The target is a response regulator receiver protein from Roseiflexus.

Target sequence, possibly a single domain: MDDSTQSALILTVDVNKRNLALLTQVLHQAGYRTLSAATIAALDQALEEPISLALIDVSGFGADIWQRCQRFHERAIPLLVISARQSAALQQASIAYGARGVLVKPVIIRELLGLIRSLLQ

Starting nanobody, numbered sequentially along its chain: QVQLQESGGGLVQAGSSLRLACAATGSISSIKLMGWYRQAPGKQRGMVAIITLGGSTDYADSVKGRFTISRDNAKNTVYLQMNSLKPEDTATYYCHAIGDDIETLFDEENAYWGQGTQVTVSS

Backbone model:
Amino acid sequence: MDDSTQSALILTVDVNKRNLALLTQVLHQAGYRTLSAATIAALDQALEEPISLALIDVSGFGADIWQRCQRFHERAIPLLVISARQSAALQQASIAYGARGVLVKPVIIRELLGLIRSLLQ
Amino acid sequence: QVQLQESGGGLVQAGSSLRLACAATGSISSIKLMGWYRQAPGKQRGMVAIITLGGSTDYADSVKGRFTISRDNAKNTVYLQMNSLKPEDTATYYCHAIGDDIETLFDEENAYWGQGTQVTVSS
């Protein structure tokens, strides 16, 4: 088992606290550490930590979420965007702000974990 | 595989307390999260409180400090202690559970739900 994978810190951002709680459990069972943020203020505080990868559900946030996405790109932190629907406009915005991928809800757990593992190599 | 039965609802006056219970039957060792949602007429169903298998809790801002979620593993039961009730707490309260048999995230339709128990708070 790779110790770097076991110690990786994954930031999860979602206005829906149920989603954060479930994602925390799934990621912990896979051997990751987590931080959760349900607000922009909590996200800004989490940016002070050594984050290895970010998962951001942009639903329920205003445009300010995209400025925070850019901060991950500037720090070379892989970013995955989670969205209720896929559109060309969303995909273009996500790539412009440095996302490594866009996942459309509902997200298959096995596929999410595989993508995270791939991005943390 | 999991069935949920709520109890403890009723009609009370503002300022009163109620304790809701949700008894789970089936494979309790496979439940990652339980919680309470509520829905008032004409409104969307919203999260009230959740508790994970590990005991971590979270609440909607509107109920923080007044409501407490807890669980009794021996009885496979989750409780919602509701103190200082207000008329705006009037709603049908639904028990909610997420099993470890789910294959997807961000999909509330893959959850187990109770039938609901009515809480009415008069001024």

All structures here are computed models, and the binding outcomes are predicted from them rather than measured.

## Round 1

What happens when the binder takes L53Y, E103Y and F106Q together? L53 in CDR2 grazes target Q25. In CDR3, E103 shares a backbone hydrogen bond with target I109, and F106 rests against target N19, I82, K105 and V107.

The trio is expected to hurt badly, and the starting design remains the running best. No reliable pose emerges. Trading a well-packed ring for polar glutamine may be costly, but the three changes cannot be separated.

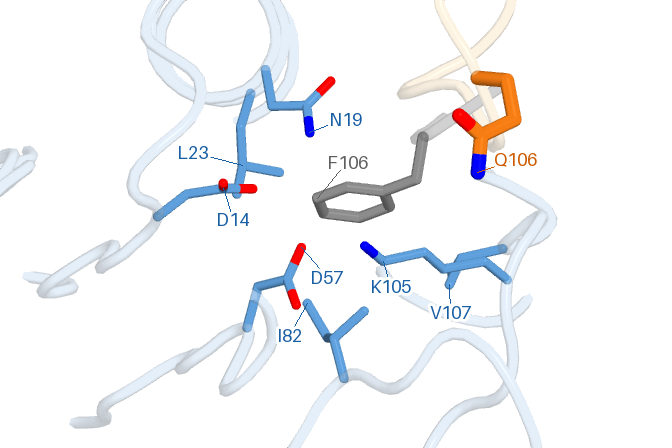
F106Q laid onto the earlier pose near target N19, I82, K105 and V107, with the old side chain gray, the new one orange and target residues blue. Here and below, any dashes link polar atoms that lie close in one sampled model; the text goes by what most predictions agree on, which may be fewer bonds.

## Round 2

How do Y59H, L105E and F106E fare? Binder Y59 in CDR2 hydrogen-bonds through its backbone to target K17. In CDR3, L105 pairs its backbone with target V107 and leans on target I109, next to the ring of F106.

The calculation strongly disfavors them, and the binder cannot be placed with confidence. Two carboxylates plausibly suit this largely nonpolar patch poorly, since burying a charge means stripping away its water.

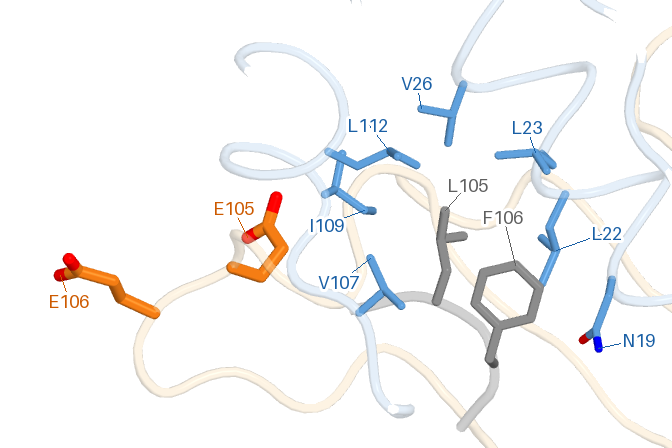
F106E and L105E laid onto the earlier pose near target N19, L22, V107 and I109.

## Round 3

What does E103L do alone? The binder's glutamate contacts the target only through its backbone bond to I109.

It underperforms by a wide margin in silico, with no dependable pose. Leucine can make the same backbone bond, so the contacts do not explain the result.

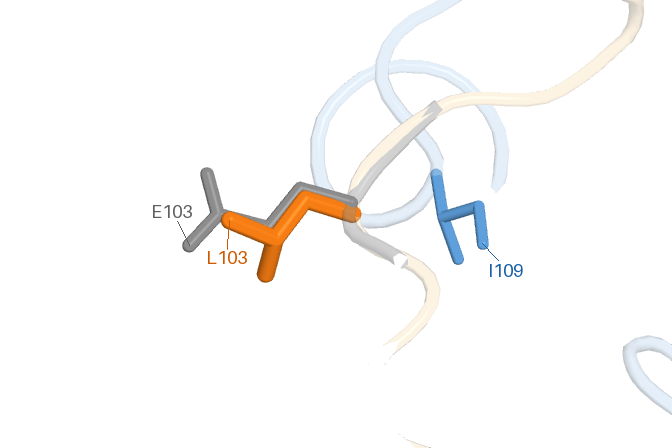
E103L beside target I109.

## Round 4

What if E103L comes with K32L and Y59F? Binder K32 in CDR1 hydrogen-bonds to target Q29 and, through its backbone, to target Q25. Y59 and E103 make their backbone bonds to target K17 and I109.

This combination outperforms the start in silico and becomes the running best. L32 packs against target L22 and Q25, while F59 and L103 keep their backbone bonds. Binder T52 also reaches target A21, G54 bonds to target Q25, and I102 meets target L22. Leucine's nonpolar fit against the target helix is a plausible reason, though it is not separated from Y59F. Evidently the effect of E103L depends on its company.

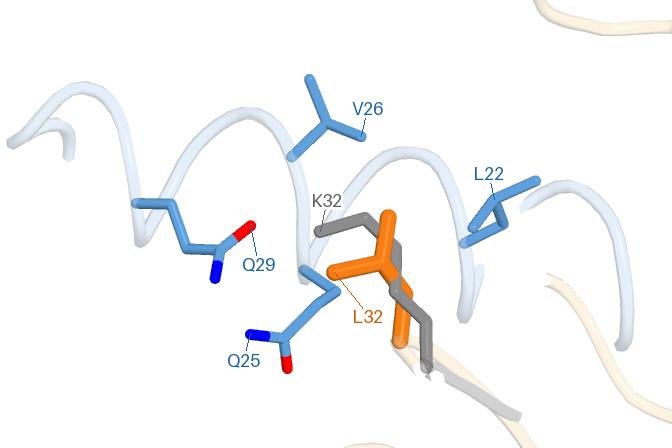
K32L near target L22, Q25, V26 and Q29.

## Round 5

How does the running best respond to L32V, L53S and D58Y? Binder L32 lies against target L22 and Q25, and L53 brushes target Q25 and Q29. D58 in CDR2 packs against target K17 and forms a salt bridge with it.

The changes are expected to hurt greatly, and no trustworthy pose results. Tyrosine cannot supply the salt bridge and valine has less reach than leucine, so either could contribute.

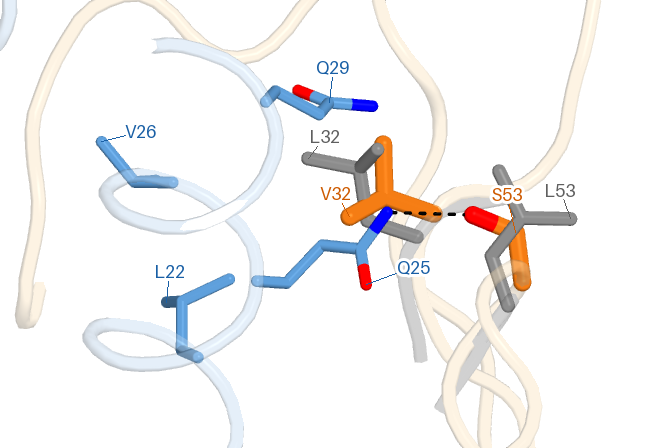
L32V and L53S near target L22, Q25, V26 and Q29.

## Round 6

What follows from I98V, L105P and F106V, all in CDR3? Binder I98 touches target R18 and L22. L105 now contacts target L22 as well as I109 and pairs with the V107 backbone, while F106 keeps its original partners.

The set is heavily disfavored by the calculation, and its placement is uncertain. All three side chains shrink, and proline lacks a backbone NH, which may disrupt the pairing with the target loop.

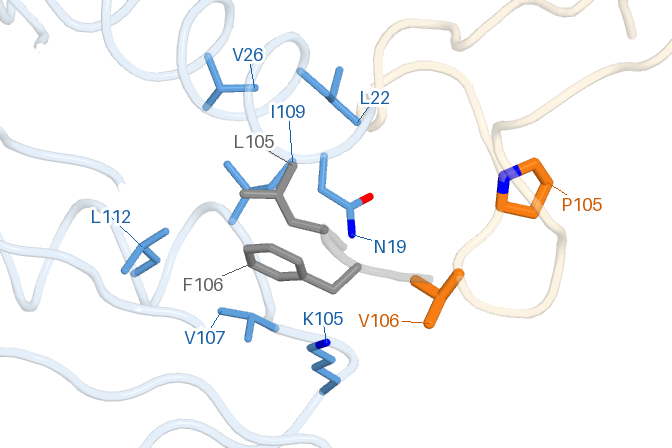
F106V and L105P laid onto the earlier pose near target N19, L22, V107 and I109.

## Round 7

Where do G54S, L103G and L105R lead? Binder G54 and L103 make backbone bonds to target Q25 and I109, respectively. L105 bonds to target V107 and sits against target L22 and I109.

The variant underperforms severely in silico and has no convincing pose. Arginine brings charge to a greasy site and glycine may loosen CDR3, though neither effect is isolated.

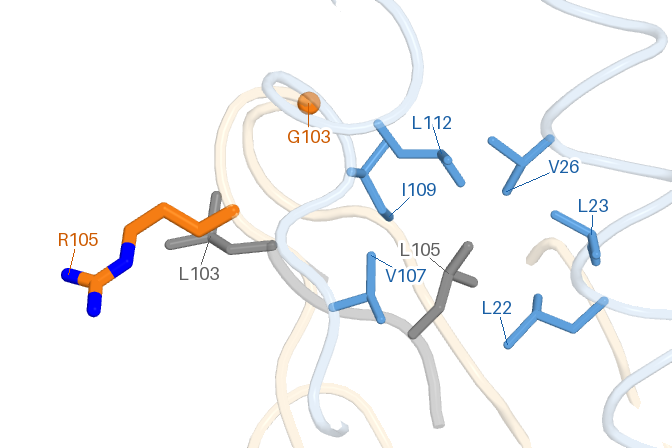
L105R and L103G laid onto the earlier pose near target L22, V107 and I109.

## Round 8

What about S30R, T52Q and L103E? Binder S30 in CDR1 has no lasting target contact. T52 in CDR2 touches target A21 and Q25 and hydrogen-bonds to the latter, while L103 pairs with the backbone of target I109.

The calculation favors this set, making it the running best. R30 only skims target Q29, Q52 packs against target A21 and Q25, and the restored E103 keeps the backbone bond. Binder L32 and L53 gain backbone bonds to target Q25 as G54 loses its own, and F106 reaches target L23. Some packing by binder L32 and I50 disappears. A subtle reseating may explain the gain, but no single change can claim it.

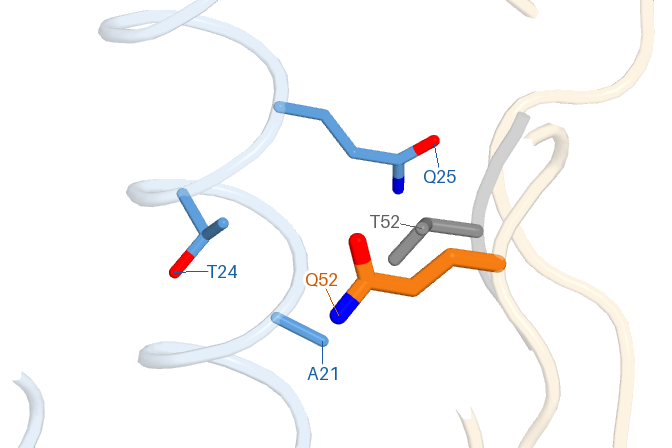
T52Q near target A21, T24 and Q25.

## Round 9

What is the effect of F106E by itself? The binder's ring now nestles among target N19, L23, I82, K105 and V107.

It is expected to hurt substantially. E106 touches target K105 and P106 and hydrogen-bonds to the V107 backbone, but leaves N19, L23 and I82. The new bond apparently cannot repay the lost ring packing.

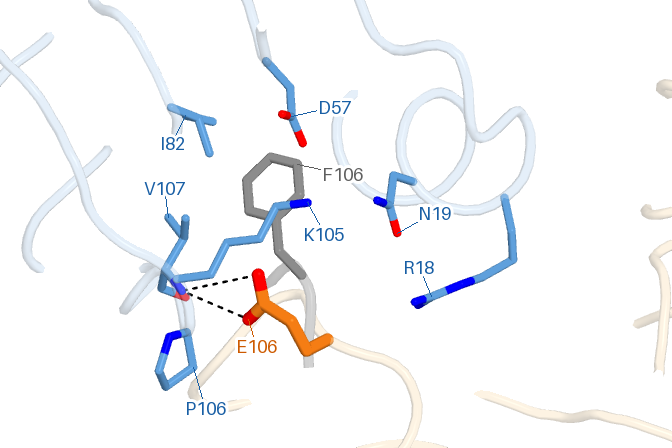
F106E near target N19, I82, K105, P106 and V107.

## Round 10

How does A111D fare? This CDR3 alanine makes only glancing contact with target R18.

It is expected to help and joins the running best. D111 forms a salt bridge with target R18, while binder E108 gives up its own. Binder D107 gains a backbone bond to that arginine, and binder I50 and L105 pick up target K17 and L23, respectively. The aspartate may be a better-placed partner for the positive charge.

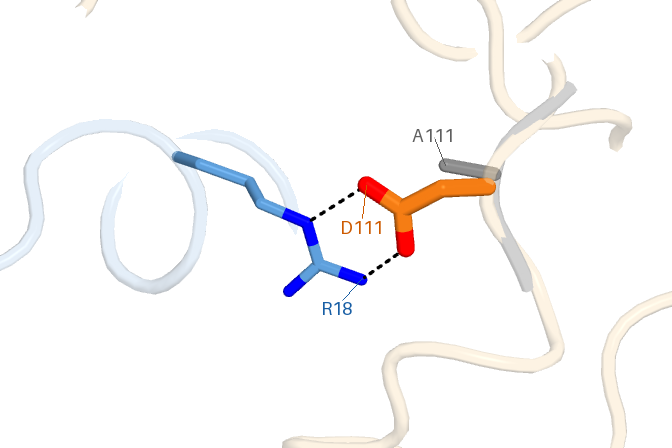
A111D beside target R18.

## Round 11

What comes of L32H, D58E and T104M? Binder L32 touches target L22 and bonds through its backbone to target Q25. D58 packs and pairs with target K17, and T104 in CDR3 lies along target P106, V107 and I108.

Together they are strongly disfavored by the calculation. H32 contacts and hydrogen-bonds to target Q25 but leaves L22. E58 keeps the salt bridge without the packing, and M104 loses target V107. Each sheds a close contact, suggesting that shape matters even where charge is preserved.

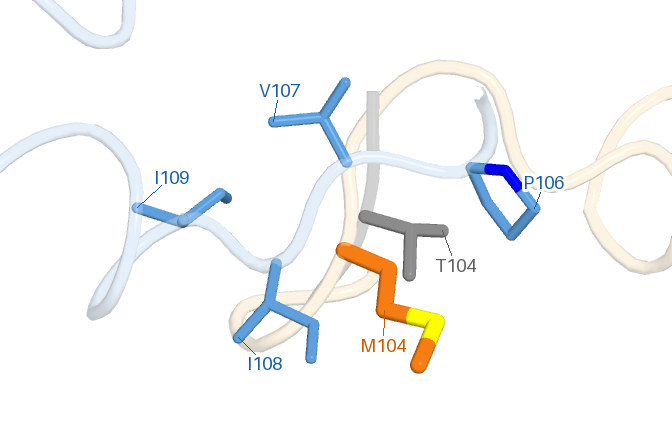
T104M near target P106, V107, I108 and I109.

## Round 12

How do L32Q, L33V and F106L compare? In CDR1, L32 meets target L22 and Q25, and L33 spans target R18, A21 and L22. Binder F106 sits among target N19, L23, I82, K105 and V107.

In silico, they greatly underperform the running best. Q32 bonds to target Q25 but abandons L22, V33 retains only target L22, and L106 misses target L23 and V107. Thinner nonpolar packing is the likely shared cost.

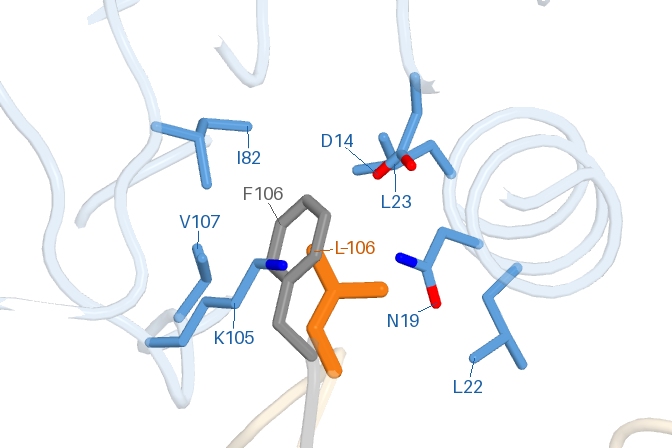
F106L near target N19, L23, I82, K105 and V107.

## Round 13

What happens with I98L, L105M and F106M, which all stay hydrophobic? Binder I98 touches target R18 and L22. L105 contacts target L22, L23 and I109 and pairs with the V107 backbone, while F106 occupies its pocket.

They are expected to hurt considerably. M105 adds packing against target V26 and V107, but L98 loses target R18 and M106 loses target V107. Binder L33 also leaves target A21 and L22. Hydrophobicity alone seems insufficient without the matching shape.

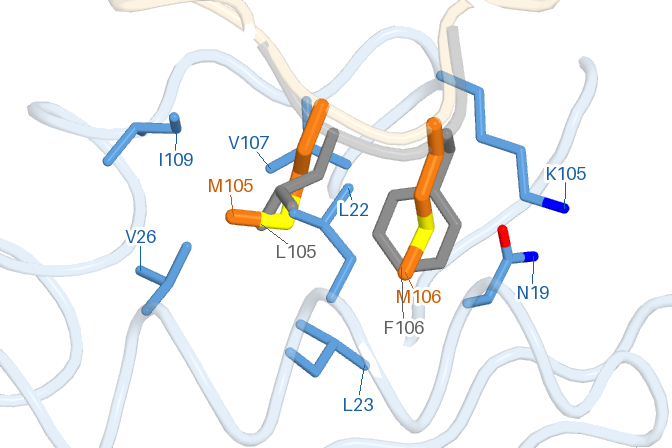
F106M and L105M near target N19, L22, L23, V26, V107 and I109.

## Round 14

What does D58Q do on its own? The binder's aspartate lies against target K17 in a salt bridge.

The calculation disfavors it sharply. Neutral Q58 hardly reaches target K17, binder I50 loses that lysine too, and binder L33 slips off target R18 and L22. The charge pair probably anchors this side of the interface.

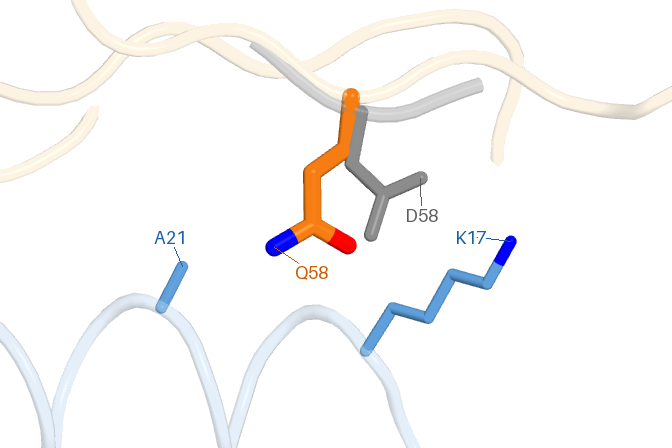
D58Q near target K17 and A21.

## Round 15

How do L33W, I50E and Q52I turn out? Binder L33 covers target R18, A21 and L22. In CDR2, I50 touches target K17, and Q52 touches target A21 and Q25.

This variant underperforms heavily in silico. W33 keeps the same partners, but E50 finds no stable contact and I52 merely brushes target Q25. Framework M47 also loses target K17. Weaker CDR2 packing may be responsible, although the tryptophan's bulk could contribute.

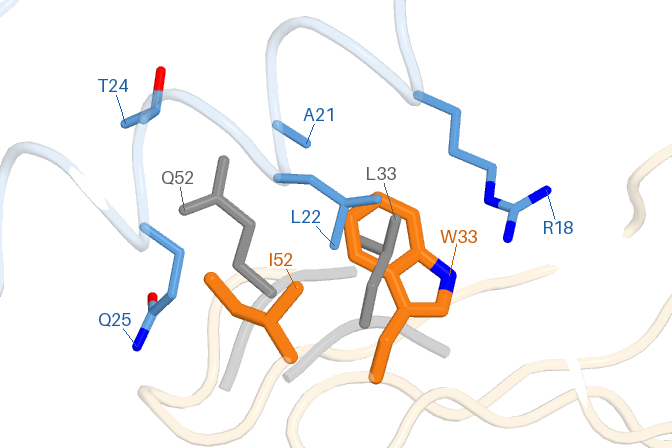
L33W and Q52I near target R18, A21, L22 and Q25.

## Round 16

What is the result of L53H? The binder's leucine hydrogen-bonds to target Q25 through its backbone.

It is expected to make little difference, so the running best keeps leucine. H53 makes the same bond, which likely needs little from the side chain.

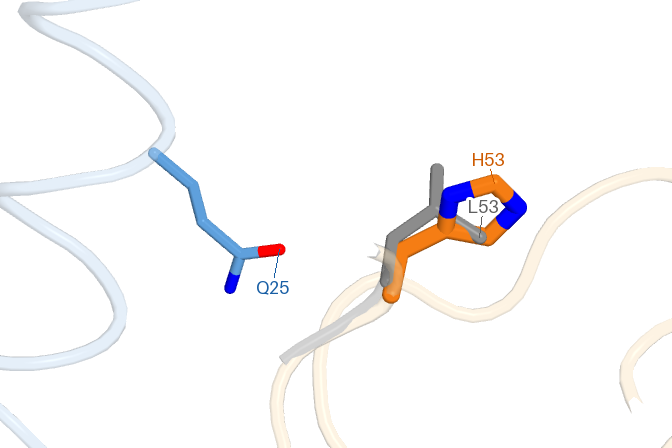
L53H beside target Q25.

## Round 17

How does I98R fare? The binder's isoleucine rests against target R18 and L22.

A large drop in silico leaves it well behind the running best. R98 keeps target L22 but loses R18, and binder I50 and F59 lose target K17. Repulsion between the two arginines is a plausible cause.

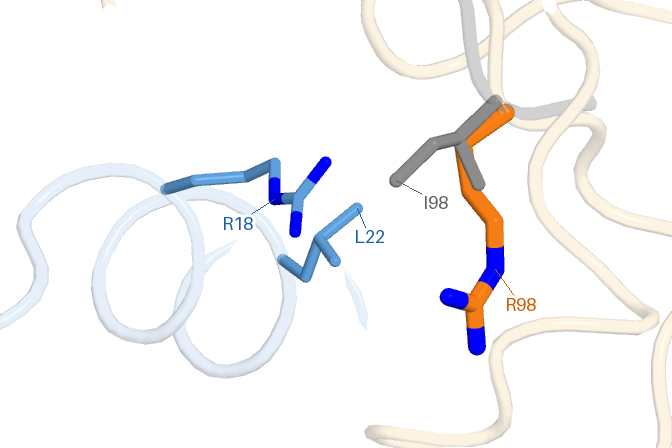
I98R near target R18 and L22.

## The overall best design

The design from round 10 is the overall best, carrying S30R, K32L, T52Q, Y59F and A111D. It far outperforms the start in silico, and its interface is modeled with confidence.

Final sequence: QVQLQESGGGLVQAGSSLRLACAATGSISRILLMGWYRQAPGKQRGMVAIIQLGGSTDFADSVKGRFTISRDNAKNTVYLQMNSLKPEDTATYYCHAIGDDIETLFDEENDYWGQGTQVTVSS

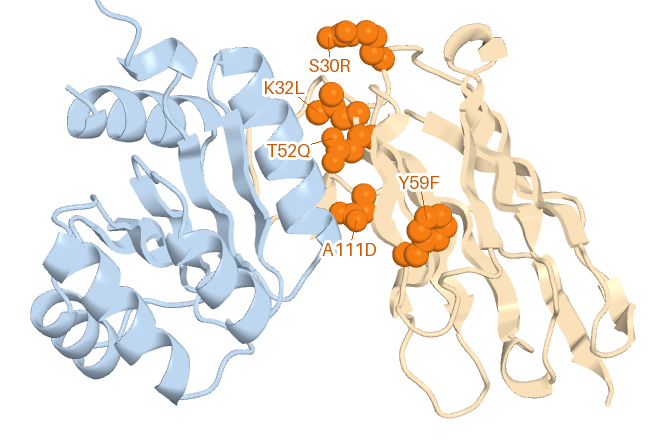
The final complex, with the target pale blue, the binder pale orange and side chains that differ from the start as orange spheres.

## What this target wants

The predictions favor a CDR3 whose backbone, at binder positions 103 and 105, pairs with target I109 and V107. Alongside, they favor compact T104, leucine at 105 and phenylalanine at 106. Every variant replacing F106 or L105 falls far behind, although only F106E is tested alone.

For the target's positive K17 and R18, the predictions favor aspartates at binder positions 58 and 111. Along the helix bearing target A21, L22 and Q25, they favor nonpolar L32, L33 and I98, with Q52 beside them. Support for L32, L33 and Q52 comes only from grouped changes, and position 53 tolerates histidine.

The calculations argue against charge or smaller side chains at binder positions 105 and 106, neutralizing D58, and placing arginine at 98 beside target R18. Even a backbone contact is no guarantee of a free swap, as the differing outcomes with E103L show.